A methionine in a glycine-rich loop lay at the center of this site on heme-binding protein 1 from Episquamata, offering both a flexible, nonpolar side chain and a backbone open to hydrogen bonding. The binder was an 86-residue miniprotein. All structures and reported effects on binding came from computation, not experiment.

Target sequence: MFASVELSGKPFDEALREAVLKLLKYVGGSNNQGAGMGMMAPVCSTVFPAEDGSLQPKVKVLLRIPSQFQDNPPSPSDESIRVEKREEMVVYSTLFGGYAKEADYVNYAAKLTSALGNEASFHKDFYFCNGYDPPMKPYGRRNEVWLLKKATN

Starting binder sequence: SDEEEEYLEILLMIFTWASYAVEHDTIKELAEKIKELLKKNKNIVKKFDVEIISKNTIRVILKLRKSKRIFIVKVDRETKEVIILN

That methionine was the target's M39. The binder's first helix lay across it, running from the target helix bearing L21, L24 and K25 to the target loops bearing Y132, D133, K137 and R142. The binder's fourth strand made backbone hydrogen bonds with the target's M37 and M39. Every mutation was made in the binder, and the starting design served as the initial running best.

Round 1 examined F15A/V22G. F15, on the first helix, sat among the target's M39, V43, Y132, D133 and P134, while V22, in the following loop, rested against the target's Y132 and R142. Predicted binding was greatly diminished, and no reliable complex emerged. Alanine probably left the space around the phenyl ring empty, although glycine's part could not be separated out.

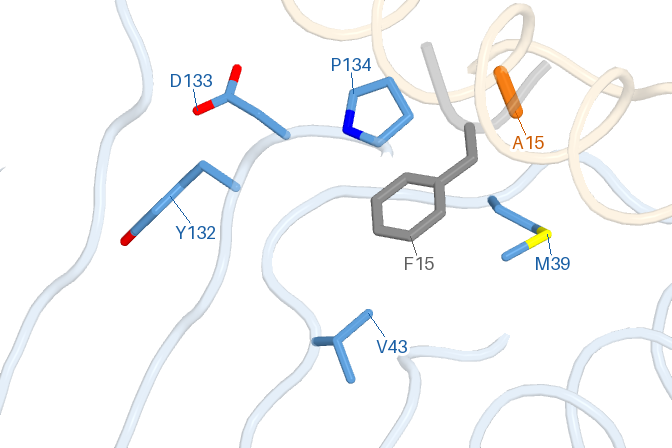
F15A beside target M39, V43, Y132, D133 and P134, with the old side chain gray, the new one orange and target residues blue. Each close-up shows one of several predicted models, with close polar atoms joined by dashes; the text counts only contacts that most of the models share.

Round 2 combined Y7D, at a first-helix tyrosine that grazed the target's G28, with F15W in the same pocket. Predicted affinity turned out far lower, with no dependable placement of the binder. Tryptophan may have been too large for the pocket, and aspartate put a charge where an aromatic ring had been.

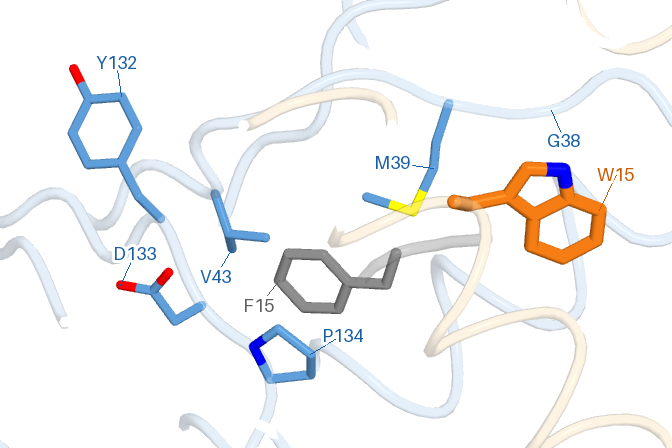
F15W, overlaid on the earlier pose, near target M39, V43, Y132 and P134.

Round 3 evaluated Y7F/F15H, changing the same rings next to the target's G28 and M39. This binder was expected to bind much more weakly than the running best, and its position was uncertain. Y7F removed only a hydroxyl, so suspicion fell mainly on histidine, a polar ring in largely nonpolar surroundings.

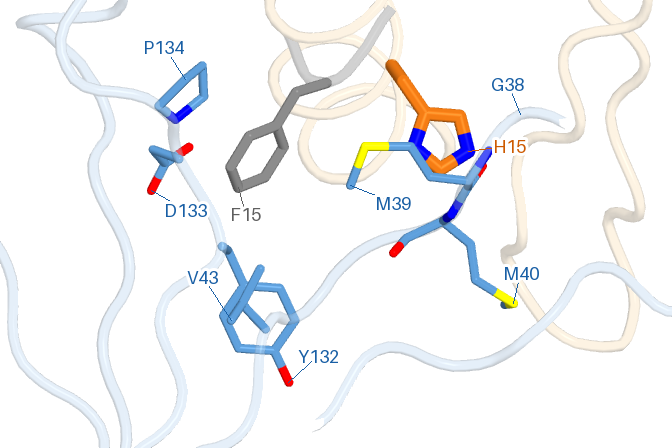
F15H, overlaid on the earlier pose, near target M39, M40, V43 and Y132.

In round 4, L8D/F15H paired that histidine with the replacement of a first-helix leucine that touched the target's L21. The pair seemed to hurt modelled binding badly, leaving no trustworthy pose. Both mutations put polar groups on the helix's hydrophobic face, where shedding water would be costly.

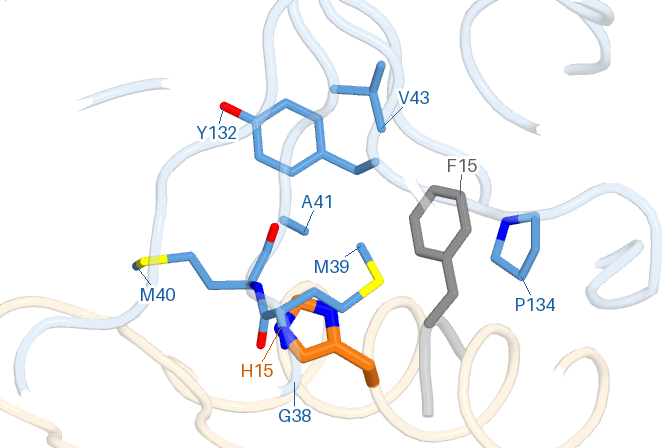
F15H, overlaid on the earlier pose, near target G38, M39, V43 and P134.

Round 5 compared L8R/E81N with the running best. L8 touched the target's L21. E81, on the fourth strand, lay against the target's M40, P66 and S67, formed a salt bridge with R64, and hydrogen-bonded to S67, including its backbone. Predicted binding was judged worse, and the binder adopted a different pose. R8 now hydrogen-bonded to the target's S93 and paired with its E144, while N81 had no lasting contact. The new polar links apparently did not make up for the original arrangement.

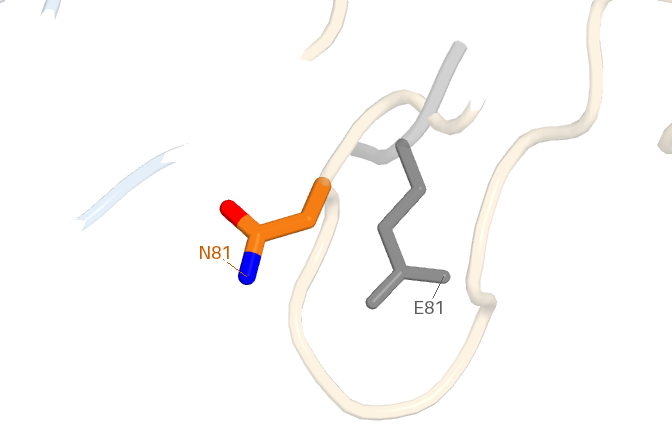
E81N, with the old binder overlaid on the new pose and no target residue near enough to draw.

Round 6 made the conservative changes F15Y/V22I, at the ring beside the target's M39 and the valine against its Y132 and R142. They pushed predicted binding sharply downward, and the complex could not be modelled with confidence. The pocket may have lacked a partner for the added hydroxyl, or the loop may have lacked room for isoleucine.

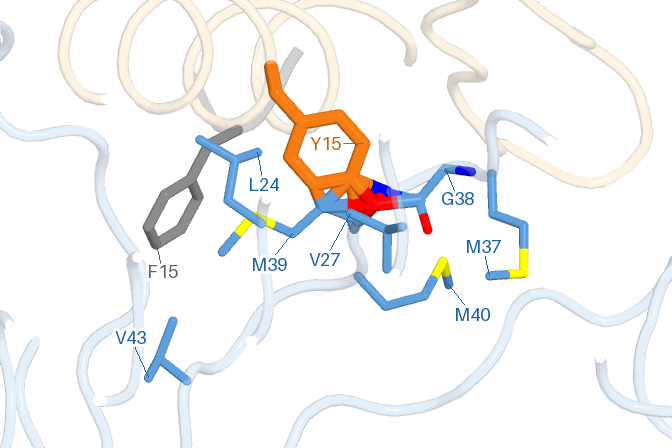
F15Y among target L24, V27, M37, M39 and V43.

Round 7 examined T79A/I84T. The loop residue T79 brushed the target's M40, while I84, on the fourth strand, lay against the target's G36 and shared a backbone hydrogen bond with M37. Computed binding was severely diminished, with no settled pose. Threonine could still have made that backbone bond, so the loss of isoleucine's nonpolar bulk was one plausible cause.

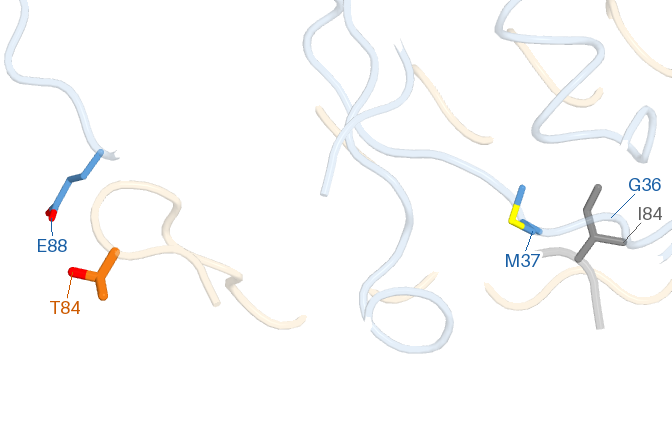
I84T, overlaid on the earlier pose, near target G36, M37 and E88.

Round 8 introduced V22E/L30I. V22 met the target's Y132 and R142, whereas L30, in the second helix, had no regular contact with the target. Expected affinity came out much lower, and no convincing complex formed. Glutamate might have paired with R142, but it also added acid near the target's D133. The branched isoleucine could equally have disturbed the binder's own helix.

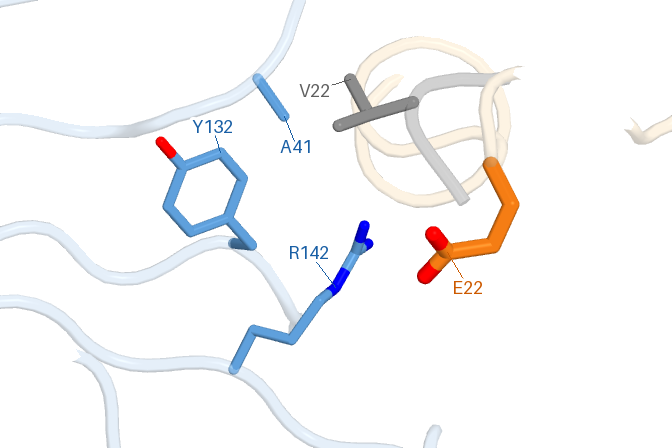
V22E, overlaid on the earlier pose, near target A41, Y132 and R142.

Round 9 evaluated T16I/E23Y. T16, on the first helix, skimmed the target's P134, M136 and K137, and the loop residue E23 formed a salt bridge with that lysine. The variant was predicted to bind far more weakly than the running best and could not be placed reliably. Bulkier, less polar side chains may have suited this charged edge poorly.

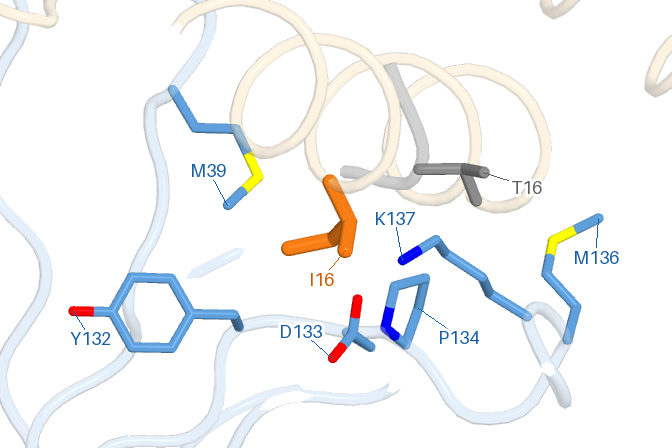
T16I, overlaid on the earlier pose, near target P134, M136 and K137.

Round 10 brought L11I/I14M to the middle of the first helix, where L11 touched the target's L24 and G28 and I14 touched its M39. These mutations seemed to do great harm to predicted binding, and the pose was left unresolved. Both residues stayed hydrophobic, so shape was the likelier problem. Isoleucine branches close to the backbone, which could be awkward where helices approach closely.

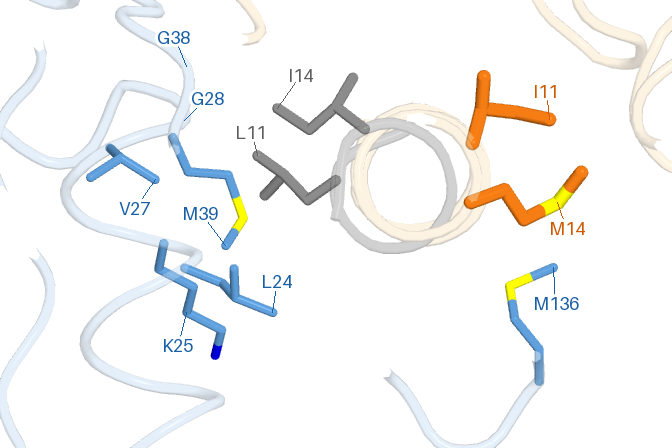
L11I/I14M, overlaid on the earlier pose, near target L24, V27, G28 and M39.

In round 11, A18V/L37Y was set against the running best. A18, on the first helix, sat against the target's M40, and L37, on the second, just reached its M136. Modelled binding was judged far worse, without a credible pose. Both replacements were larger, and either could have crowded the interface or the binder's core.

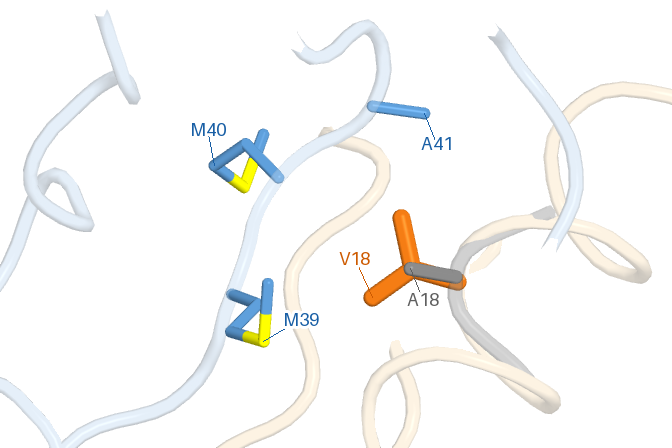
A18V beside target M39, M40 and A41.

Round 12 tried F15A/V82A, trimming the pocket phenylalanine and a fourth-strand valine whose backbone hydrogen-bonded to that of the target's M39. This drove predicted binding steeply down and gave no firm pose. F15A had now fared badly with different partners, consistent with an emptied pocket, although alanine also favors a strand less than valine does.

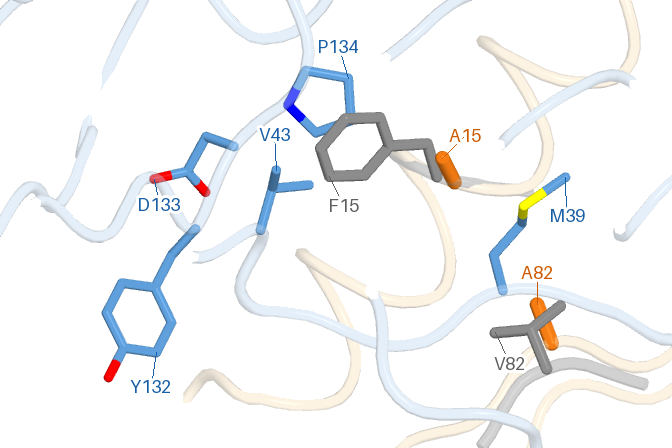
F15A/V82A with target M39, V43, Y132, D133 and P134.

Round 13 examined L11A/V22G, shrinking the leucine against the target's L24 and G28 and the valine against its Y132 and R142. Predicted binding was enhanced, and this variant became the running best. A11 still touched L24, while G22 made no persistent contact. The binder's Y7 gained contacts with the target's K25, G29 and S30, and the binder's E81 stopped packing against the target's S67. The smaller residue at 11 may have let the helix settle closer, though glycine could also have relaxed the loop. Since V22G was acceptable here, F15A looked the likelier cause of the round 1 result.

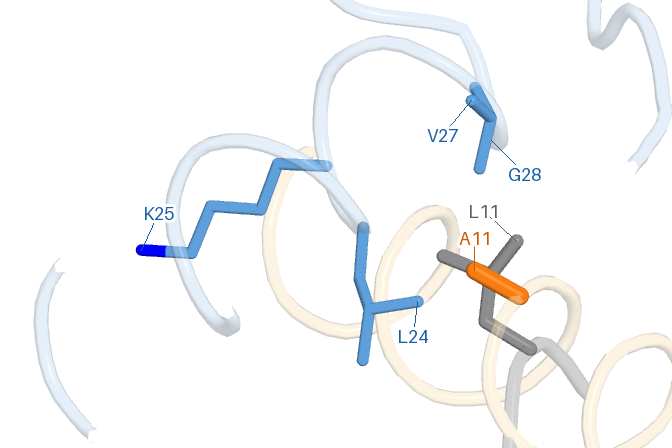
L11A beside target L24, K25, V27 and G28.

Round 14 added Y7H/V82F to this new running best. Y7 now lay along the target's K25, G28, G29 and S30, and V82 kept its backbone bond to the target's M39. Computed affinity turned out far lower, with the binder's placement in doubt. Histidine may have covered the glycine-rich surface less well, or phenylalanine may have been too bulky for the paired strand.

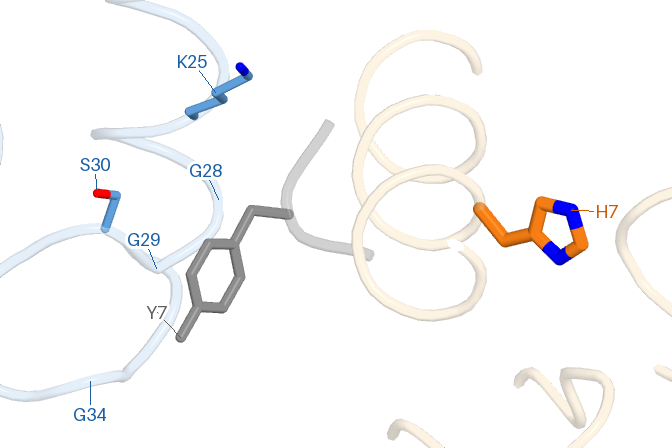
Y7H, overlaid on the earlier pose, near target K25, G28, G29 and S30.

Round 15 evaluated Y20I/E23Q. Y20, at the end of the first helix, leaned on the target's K137. In the running best, E23 formed salt bridges with the target's K137 and R142 and lay against the latter, but it also sat close to the like-charged D133. The variant was predicted to bind more strongly and became the running best. I20 kept the contact with K137, while Q23 hydrogen-bonded to K137 and stayed against R142. A neutral amide plausibly relieved repulsion from D133 while preserving a polar link, though isoleucine may have contributed too.

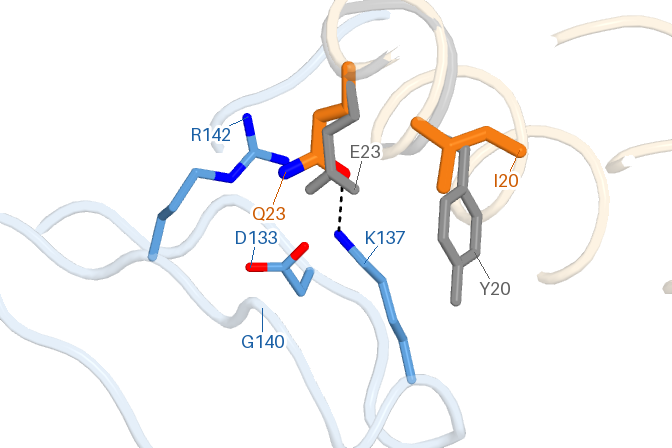
Y20I/E23Q with target D133, K137, G140 and R142.

In round 16, Q23E/T57K restored the acid in place of the glutamine that met the target's K137 and R142, and changed a second-strand threonine with no consistent target contact. The combination seemed to hurt predicted binding greatly. E23 regained its salt bridge with K137 but again lay near D133, and K57 found no steady partner. Elsewhere, the binder's E4 lost its salt bridge with the target's K25, and the binder's I83 lost touch with the target's P66. This fitted the repulsion idea, although an indirect effect of K57 could not be excluded.

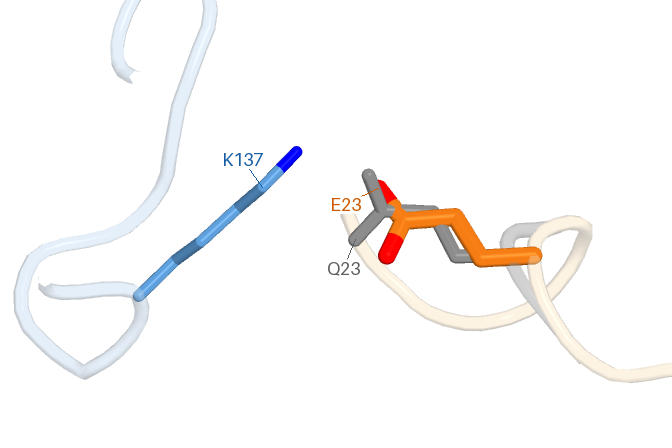
Q23E near target K137, with the old binder overlaid on the new pose.

Round 17 weighed I10L/F15M against the running best. I10, on the first helix, had come to rest on the target's G28, and F15 still occupied the pocket by the target's M39 and Y132. Expected binding was judged much worse, and no reliable pose was found. Methionine is hydrophobic but lacks a flat, rigid ring, which may have mattered as much as filling the space. The effect of leucine alone was unknown.

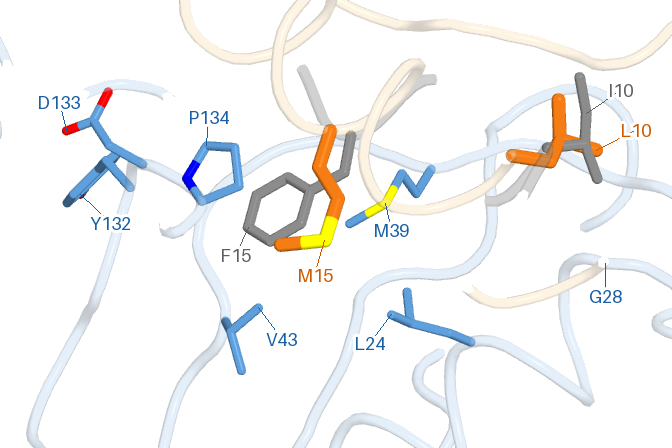
I10L/F15M with target L24, G28, M39, V43 and Y132.

Round 18 made K33D/I84K. K33, on the second helix, was by then hydrogen-bonded to the target's Y139. I84 lay against the target's G36 and M37, with its backbone bond to M37 intact. The mutations sent predicted binding far downward and left the complex ill defined. Aspartate probably could not replace the long lysine donor, and lysine at 84, like threonine earlier, brought polarity to a nonpolar contact.

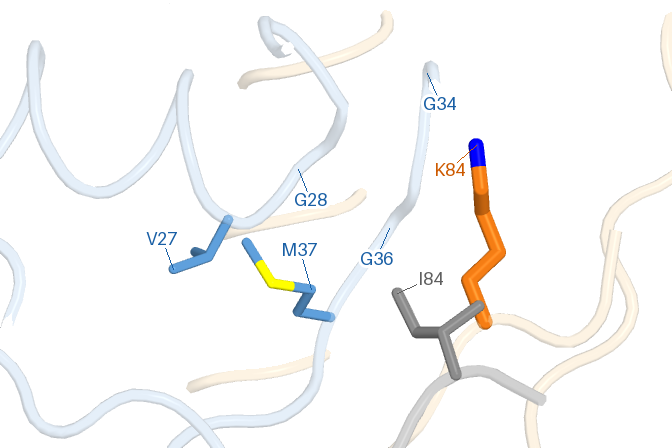
I84K near target V27, G28, G34, G36 and M37.

The best design overall came from round 15 and carried L11A/Y20I/V22G/E23Q. Its predicted binding was far better than that of the start, and its interface was modelled with confidence.

Final binder sequence: SDEEEEYLEIALMIFTWASIAGQHDTIKELAEKIKELLKKNKNIVKKFDVEIISKNTIRVILKLRKSKRIFIVKVDRETKEVIILN

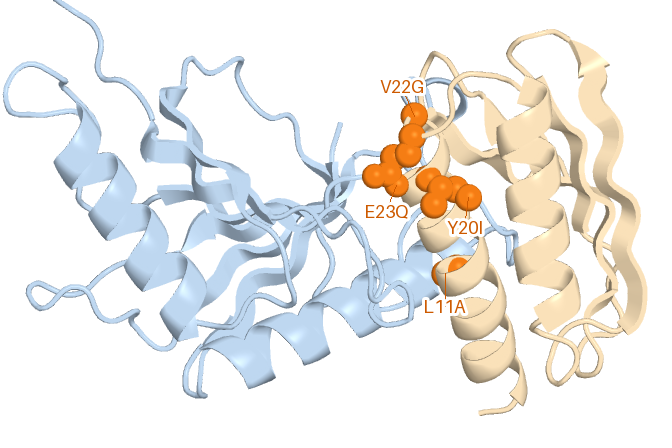
The whole final complex, with the target pale blue, the binder pale orange and the side chains that differ from the start as orange spheres.

The predictions favored a binder with phenylalanine at 15, set among the target's M39, V43, Y132 and P134. Every variant carrying a smaller, larger, more polar or more flexible residue there fared far worse. Around it, the favored helix presented Y7 to the target's K25 to S30 stretch, L8 and L12 to its L24 region, I10 to its G28 and I14 to its M39, with small alanines at 11 and 18. The binder's E4 secured one end with a salt bridge to the target's K25.

At the charged edge, the predictions favored neutral hydrogen-bonding groups. The binder's S19 engaged the target's Y132 backbone, D133, K137 and R142, and Q23 reached K137, accompanied by nonpolar I20 and glycine at 22. The binder's K33 added a bond to the target's Y139. On the fourth strand, the preferred design kept an acid at 81 for the target's R64 and S67, isoleucine at 83 against its P66, and V82 and I84 backbone-paired with its M39 and M37.

The predictions argued against charged or more polar residues at binder positions 8 and 84, extra bulk at 18 or 82, and an acid at 22 or 23 near the target's D133. Because every round changed a pair of residues, these preferences remained inferences, best supported at position 15, where the pattern recurred with many different partners.